The target was a universal stress protein from Ferrovum sp. Its site combined an exposed strand edge near the C-terminus with a largely hydrophobic patch formed by the N-terminus and a nearby helix.

Target sequence: MFTHLLIATDGSELSHKALTGGLGLAKDLQAKVTVYCAVIQYLPTSEFIVESPLEVMKQLEGIVDQHLAEAQTLACSLKVPIETRKSIELSAYEGIIECARAQGCDLILMASHGRRGLTGLILGSETQKVLTHSKIPVLVFR

Starting minibinder: QPVLRKLKAVVEYIVKDDKFTKVESDGVYRLQRDGLEIEIEEDDDTVSFRLMSKKVALIYKMPKEQAVSEDNLEFIALLIRRFFDIAKQ

Predicted complex (target, then binder):
């Protein structure tokens, strides 16, 4: 059975549901948990005068740090130990897959907004990319 | 489609509910009734397992070589149980 879960979060209410469900699952499986959040890189191409790219990235990292701190608080309340990870990425799906590989995770859990399309559930693009590119099992909550 | 056939048999054993309509076509097996759907799809390299209701959707995708292991079948049973528990709320 699975021994090390990666739970991806973006701080949204939907990802909070996936985090809660994933922590409950990890408790049932007696699995280790890594909670991951990507810091999406800001690449300015503006002709305008803007804030320093370094200052913007510090603000974005601060937001991610807050999301990971909230995940730690939730995990403590559920009595499930976790580790947190972040990385600076151009897109979230690459960071999710690489973190799972680097930490030795054997299952990726994530949330996605979905809607029923003509032939089934339609997922967000980052979720579809994880499903397409992951070499380990993926569980998606909605 | 030997992976699909085994997963289909396991799901039918776990669900044991004759109110579900069974639909099967080219690599896809579906159990459905009002508001509930369980679907298994086998592609070249992967198997997708979908559990859908008005309240929740769970999508579990795995490599074929893992799909019929005893551990994976036990995990699928756990997912089905959680799905029905949530769907009843």
């Amino acid at each position: 059975m699975f021994t090390h879960l990666l739970i991806a979060t973006d701080g949204s209410e939907l990802s909070h549901k996936a985090l809660t469900g994933g922590l409950g699952l990890a408790k049932d499986l007696q699995a280790k948990v890594t909670v991951y959040c990507a810091v999406i890189q800001y690449l300015p191409t503006s002709e305008f005068i803007v804030e320093s790219p370094l200052e913007v990235m510090k603000q974005l990292e601060g937001i991610v740090d807050q999301h990971l701190a909230e995940a730690q608080t939730l995990a403590c309340s559920l009595k499930v130990p976790i580790e947190t990870r972040k990385s600076i990425e151009l897109s979230a799906y690459e960071g999710i897959i690489e973190c799972a590989r680097a930490q030795g995770c054997d299952l990726i859990l994530m949330a996605s907004h979905g809607r029923r399309g003509l032939t089934g559930l339609i997922l967000g693009s980052e979720t579809q990319k994880v499903l397409t590119h992951s070499k380990i099992p993926v569980l998606v909550f909605r | 489609q030997p992976v699909l056939r085994k997963l289909k048999a396991v799901v039918e054993y776990i669900v044991k509910d004759d109110k579900f309509t069974k639909v099967e076509s080219d690599g896809v097996y579906r159990l459905q009734r009002d508001g509930l759907e369980i679907e298994i799809e086998e592609d070249d390299d992967t198997v997708s397992f979908r559990l859908m209701s008005k309240k929740v959707a769970l999508i579990y995708k795995m490599p074929k070589e893992q799909a019929v292991s005893e551990d994976n079948l036990e995990f699928i049973a756990l997912l089905i149980r959680r799905f029905f528990d949530i769907a009843k709320q």

All structures and binding effects described here were predicted by computation, and none was measured.

The binder's fifth strand paired with the target through backbone hydrogen bonds, from binder residues 57, 59 and 61 to target Arg142, Val140 and Val138. Its second helix lay across the hydrophobic patch, while binder Glu37 and Arg82 formed salt bridges with target Arg116 and Asp28, respectively. Each candidate carried edits to the template, the best binder so far, and was compared with it.

## Candidate 1: Q1D, V10I

With Q1D and V10I, predicted binding was essentially unchanged from the template. Neither position, at the binder's N-terminus and in its first helix, touched the target consistently before or after, which probably explains the indifference. The starting design remained the template.

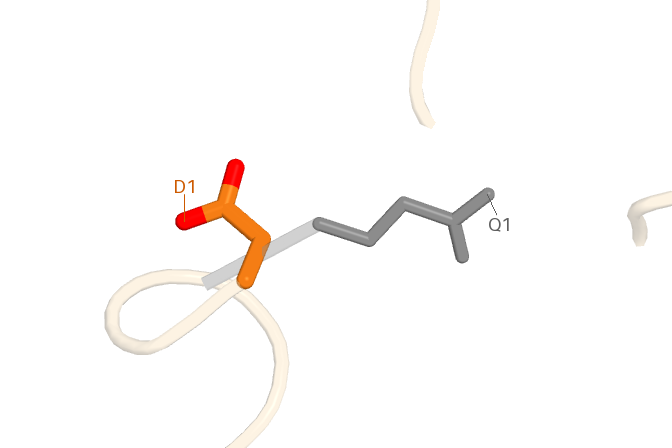
Q1D, with no target residue near enough to draw; close-ups show old side chains in gray, new ones in orange and target residues in blue. Here and below, any dashes link polar atoms that lie close in one sampled model; the text counts only contacts that most of the models share.

## Candidate 2: I59V, F75R

The I59V and F75R substitutions sharply reduced predicted affinity, and no reliable complex emerged. Binder Ile59 had rested against target Leu121 and Leu123, and helical Phe75 against target Met1, Phe2 and Leu25. Placing a charge in that oily patch was plausibly costly, though the shorter valine may have contributed.

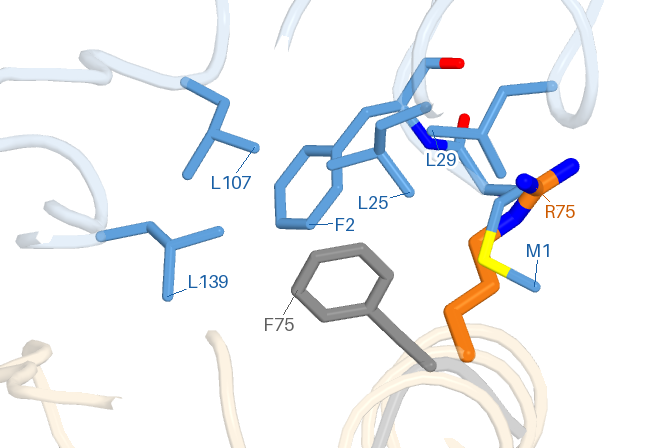
F75R, laid onto the template's pose, with target Met1, Phe2, Leu25 and Leu29.

## Candidate 3: A57W, L58Q, L78M

In silico, A57W, L58Q and L78M left affinity about the same. Binder Trp57 kept its backbone bond and spread over target Ser112, Gly114, Leu121, Leu123 and the C-terminal strand. Binder Gln58 and Met78 retained their predecessors' contacts with target Phe141 and Leu25. Added contact brought no net benefit, and the edits were dropped.

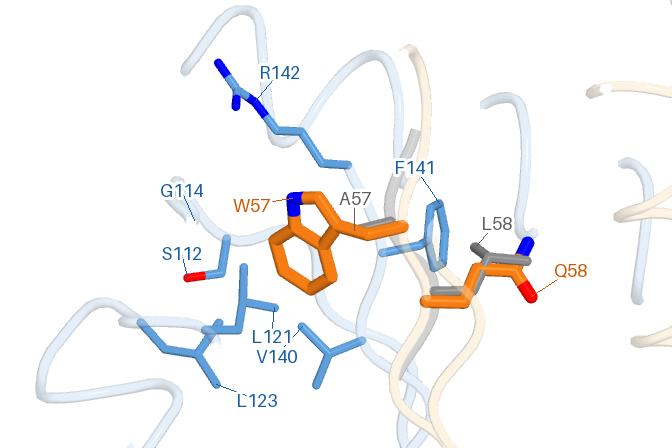
A57W and L58Q with target Leu121, Leu123, Phe141 and Arg142.

## Candidate 4: E74A, R82Q

The E74A, R82Q variant was predicted to be a much weaker binder than the template. Binder residue 74 lost target Met1. Residue 82 lost its salt bridge to target Asp28, its hydrogen bond to the Gly24 backbone and its contact with Leu25. Shortening both side chains apparently loosened the helix's hold.

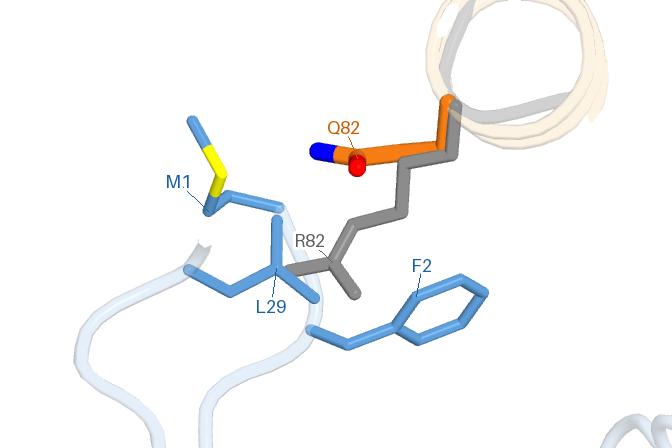
R82Q, with the template laid onto the candidate's pose, and target Met1, Phe2 and Leu29.

## Candidate 5: D71I, E74W

When the binder took on D71I and E74W, its modelled engagement was severely impaired. Binder Ile71 touched target Met1 and Phe2 but could not replace the aspartate's hydrogen bond to the Met1 backbone. Binder Trp74 lay against target Leu29 instead of Met1. Extra hydrophobic bulk seemed a poor trade for the original grip on the N-terminus.

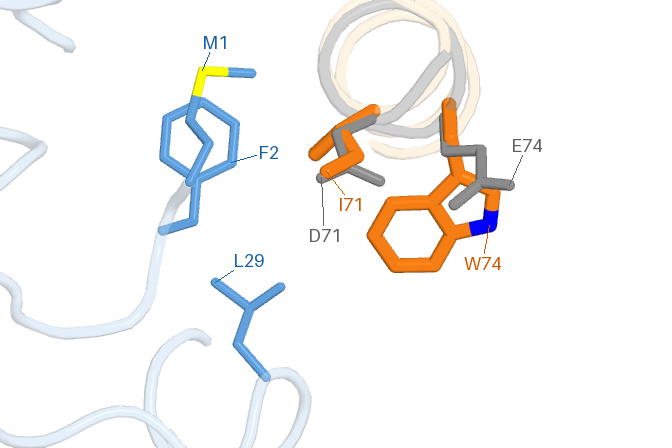
D71I and E74W with target Met1, Phe2 and Leu29.

## Candidate 6: V56W, I59T, D71L

For V56W, I59T and D71L, the prediction was weaker binding. Binder Trp56 reached target Phe141, but the small, polar Thr59 kept only its backbone bond, giving up target Leu121 and Leu123. Binder Leu71 touched target Met1 without hydrogen bonding to it. Either loss could have outweighed the new contact.

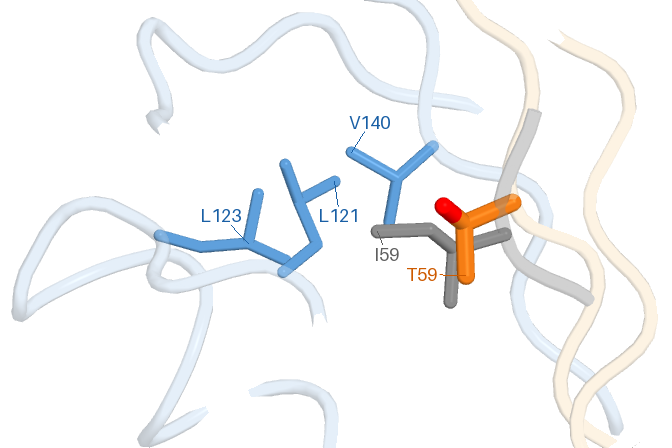
I59T with target Leu121, Leu123 and Val140.

## Candidate 7: E37D, R82Q

The E37D and R82Q substitutions greatly lowered predicted affinity, leaving no dependable pose. Both altered binder residues that had formed salt bridges. Aspartate kept the charge at 37, in the third strand, but had less reach toward target Arg116, while glutamine offered no charge to target Asp28. Their separate costs were unresolved.

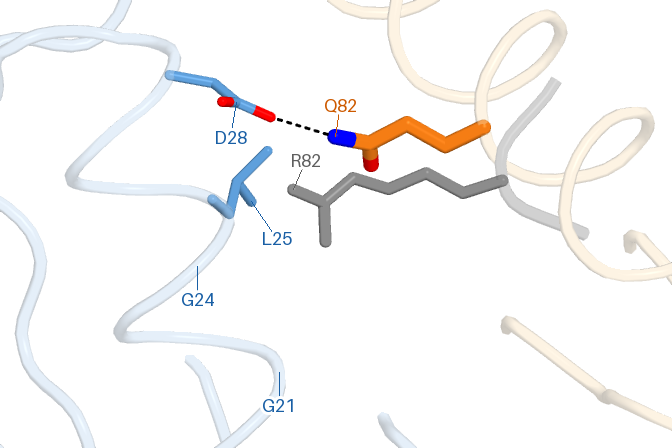
R82Q with target Gly21, Gly24, Leu25 and Asp28.

## Candidate 8: I59V, E74P

In silico, I59V and E74P lowered affinity substantially. The pose shifted: binder Val59 bonded to the backbone of target Val138 instead of Val140 and lay against Leu131, so the strand had slipped out of register. Binder residue 74 lost target Met1. Proline, lacking a backbone NH, may also have strained the helix.

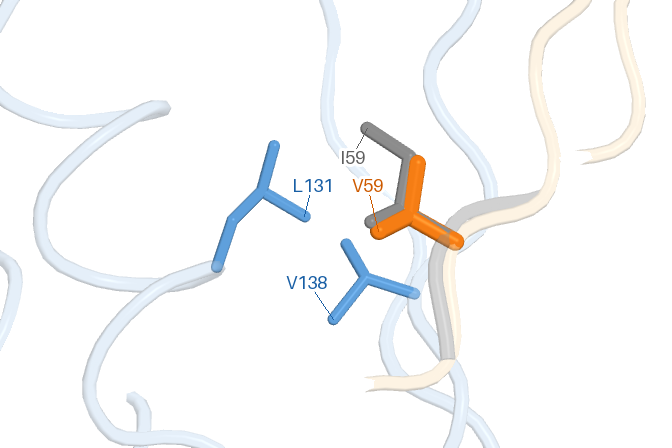
I59V, with the template laid onto the candidate's pose, and target Leu131 and Val138.

## Candidate 9: K55A, P63H, L78Y

The K55A, P63H, L78Y variant was predicted to bind less well. Binder loop residue 55 had only grazed target Arg142. Binder His63 traded contact with target Pro137 for a hydrogen bond to the Ser134 backbone, and Tyr78 added one to target Asp28, while binder Arg82 lost target Leu25. The new bonds, which compete with water, perhaps failed to repay the lost nonpolar contact.

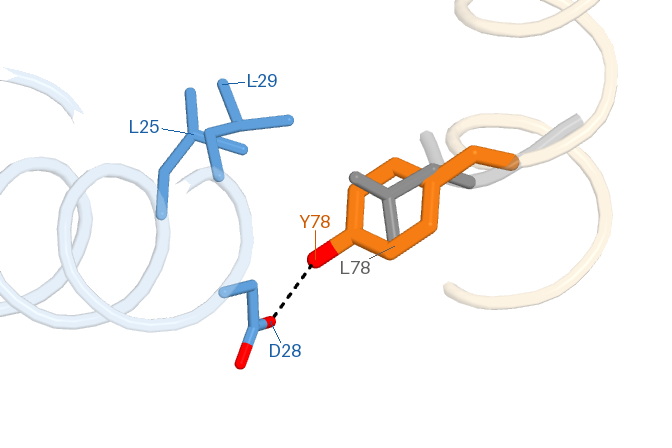
L78Y with target Leu25, Asp28 and Leu29.

## Candidate 10: P63K, Q66V, F75L

With P63K, Q66V and F75L, the binder's predicted engagement fell steeply. Binder residues 63 and 66, at the strand's end and in the following loop, both let go of target Pro137. Binder Leu75 kept target Phe2 but lost Met1 and Leu25, suggesting that it filled the patch less fully than phenylalanine.

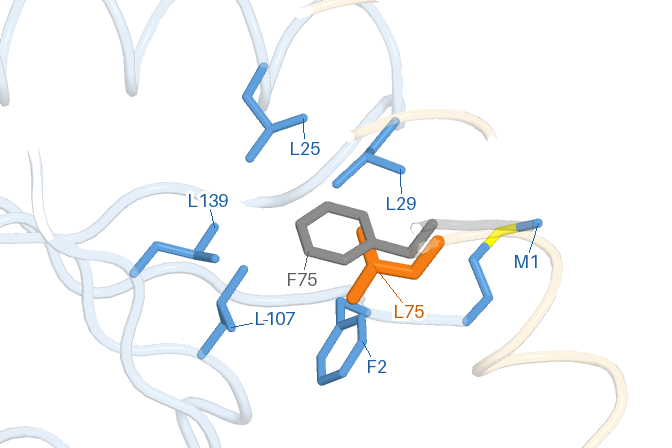
F75L with target Met1, Phe2, Leu25 and Leu29.

## Candidate 11: S69T, E74K

With S69T and E74K, predicted binding improved. Binder loop residue 69 stayed clear of the target, and Lys74 touched target Met1 as glutamate had. Nearby, binder Phe75 and Leu78 gained target Leu29, and Arg82 settled against target Gly24, although binder Ile59 lost target Leu123. The helix may have seated better, but the edited residues' own contacts did not explain why. This candidate became the template.

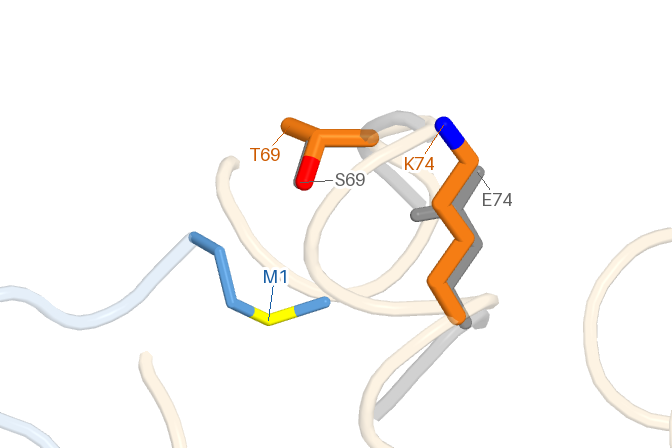
E74K and S69T with target Met1.

## Candidate 12: L58M, I59L, K61V

The L58M, I59L and K61V substitutions enhanced predicted affinity. All lay in the pairing strand, whose backbone bonds survived. Binder Met58 stayed on target Phe141, and Leu59 leaned toward target Leu123 rather than Leu121. Binder Val61 kept contact with target Leu131 but gave up lysine's hydrogen bond to it. Valine favors strands and may have suited this nonpolar neighbor, though no edit was isolated. All three were carried forward.

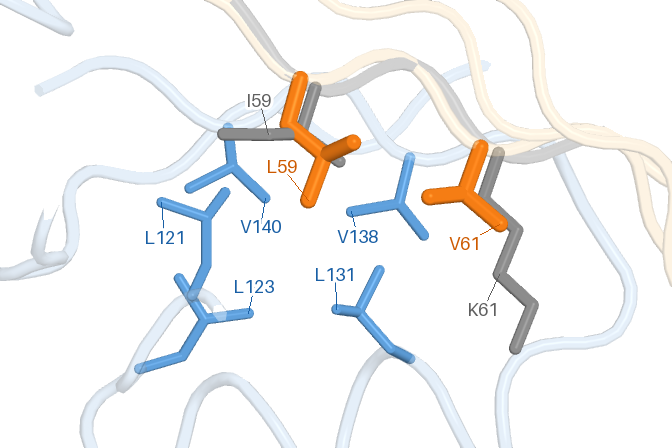
I59L and K61V with target Leu121, Leu123, Leu131, Val138 and Val140.

## Candidate 13: Y60E, M62V, R82M

In silico, Y60E, M62V and R82M lowered affinity. Binder Tyr60 had covered target Phe2, Pro137 and Leu139, which glutamate merely brushed. Binder Val62 still met target Pro137, while Met82 touched target Leu25 and Phe141 but forfeited the Asp28 salt bridge. Losing the ring and the charge pair were the likeliest costs.

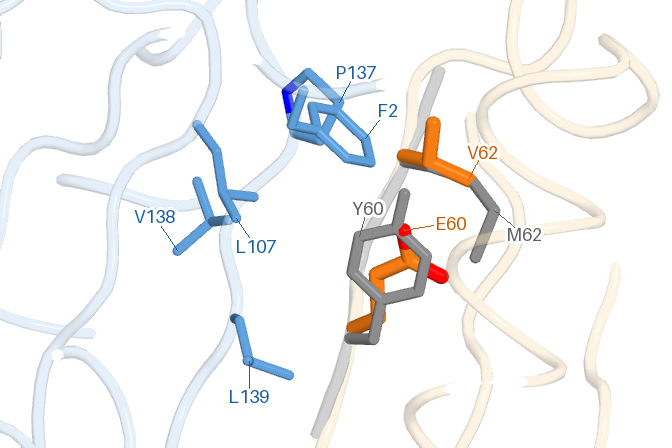
Y60E and M62V with target Phe2, Pro137 and Leu139.

## Candidate 14: D71E, F75Y

The D71E, F75Y variant was a far weaker binder in the prediction. Binder Glu71 lost target Met1, and Tyr75 left target Phe2, Leu29 and Leu107 for Met1 and Pro137. Several strand contacts also disappeared. Though conservative on paper, an extra methylene and a hydroxyl apparently disturbed a close fit.

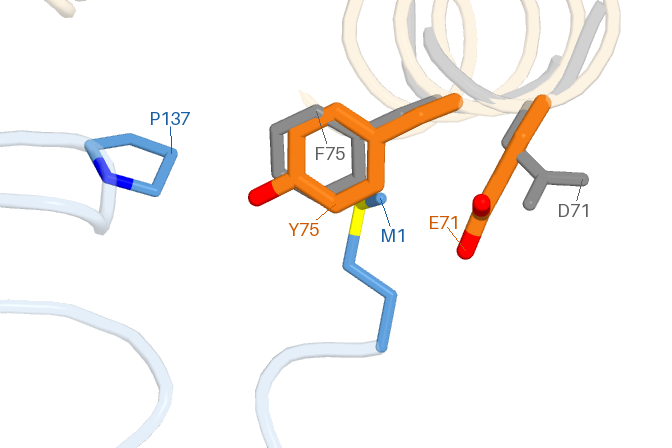
F75Y and D71E, with the template laid onto the candidate's pose, and target Met1 and Pro137.

## Candidate 15: R50Y, V56G

When the binder took on R50Y and V56G, its predicted engagement was enhanced. Binder Arg50, in the fourth strand, had only skimmed target Leu121. Tyrosine lay against that leucine and hydrogen bonded to target Arg142, while binder residue 56 remained marginal. Binder Glu39 also gained a salt bridge to target Arg116, although binder Arg30 came close to that like charge. Tyrosine probably suited this mixed nonpolar and positive surface better than arginine. Both edits joined the template.

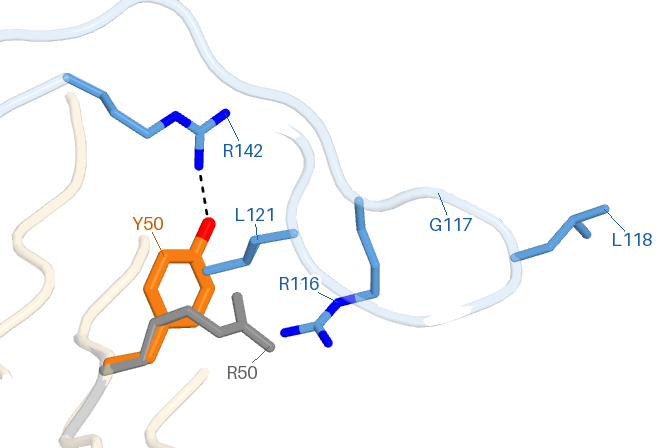
R50Y with target Arg116, Leu121 and Arg142.

## Candidate 16: P63V, R82H

For P63V and R82H, the prediction was much weaker binding. The binder adopted a different pose, with its Val63 against target Phe48 and its His82 against target Gln59 and Ile63. Losing the original contacts with target Pro137 and Asp28 may have left the site too weakly held.

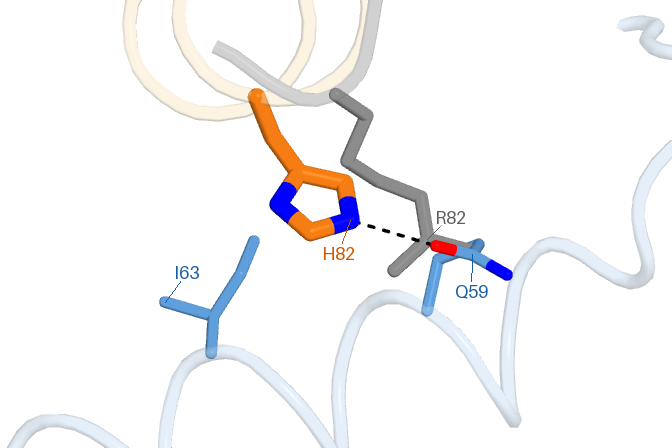
R82H, with the template laid onto the candidate's pose, and target Gln59 and Ile63.

## Candidate 17: V61I, M62W, R82E

The V61I, M62W and R82E substitutions markedly reduced predicted affinity. Binder Ile61 and Trp62 preserved the contacts with target Leu131 and Pro137, although binder Pro63 lost the latter. Binder Glu82 put a negative charge beside target Asp28, and replacing attraction with repulsion was the most evident liability.

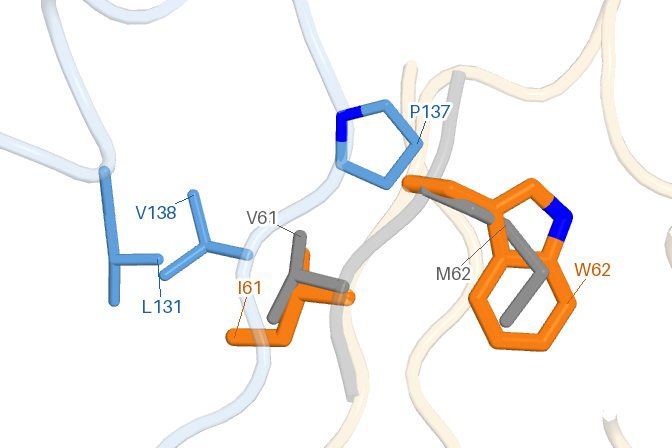
V61I and M62W with target Leu131, Pro137 and Val138.

## Candidate 18: A57P, V61R

In silico, A57P and V61R lowered affinity greatly. Both binder positions kept their backbone bonds, Pro57 added target Leu121, and Arg61 still touched target Leu131. Binder Tyr50 lost its hydrogen bond to target Arg142, but the contacts did not fully explain so large a drop. Proline may have strained the strand.

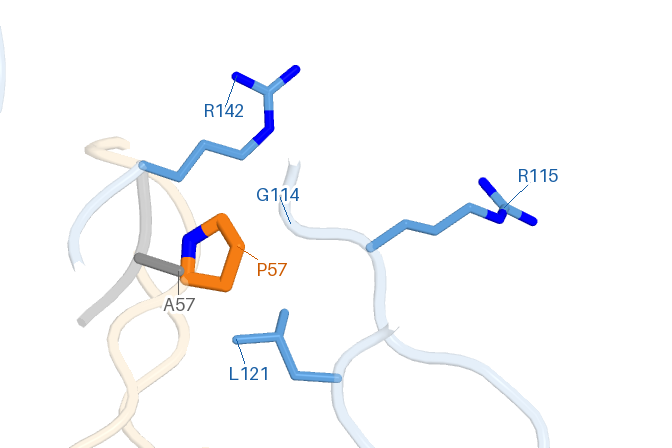
A57P with target Gly114, Arg115, Leu121 and Arg142.

## What the predictions favored

The best design was candidate 15, which carried R50Y, V56G, L58M, I59L, K61V, S69T and E74K and was predicted to bind far better than the start.

Final minibinder: QPVLRKLKAVVEYIVKDDKFTKVESDGVYRLQRDGLEIEIEEDDDTVSFYLMSKKGAMLYVMPKEQAVTEDNLKFIALLIRRFFDIAKQ

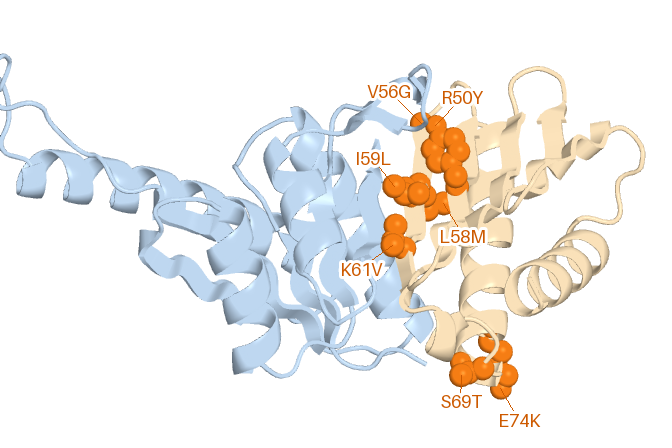
The final complex, with the target pale blue, the binder pale orange and side chains that differ from the start as orange spheres.

Because edits came in groups, preferences at single positions remained inferences. Along the target's edge, the predictions favored a strand held in register by binder residues 57, 59 and 61. They favored nonpolar side chains there: Met58 on target Phe141, Leu59 by Leu121 and Val61 on Leu131. Binder Tyr60 and Pro63 covered target Pro137, and binder Tyr50 linked target Leu121 and Arg142.

On the binder's helix, they favored phenylalanine at 75, flanked by Leu78 and Leu79, over the target's hydrophobic patch. A short hydrogen-bonding Asp71 and a long, flexible Lys74 met target Met1. Opposite charges completed the rim, with binder Arg82 facing target Asp28 and binder Glu37 and Glu39 facing target Arg116.

The predictions argued against replacing binder Pro63, Asp71, Phe75 or Arg82, since every candidate that did so fared worse. They also disfavored smaller side chains at 59, an acid at 60 or 82, new prolines in the interface strand or helix, and bulk added at the expense of existing hydrogen bonds.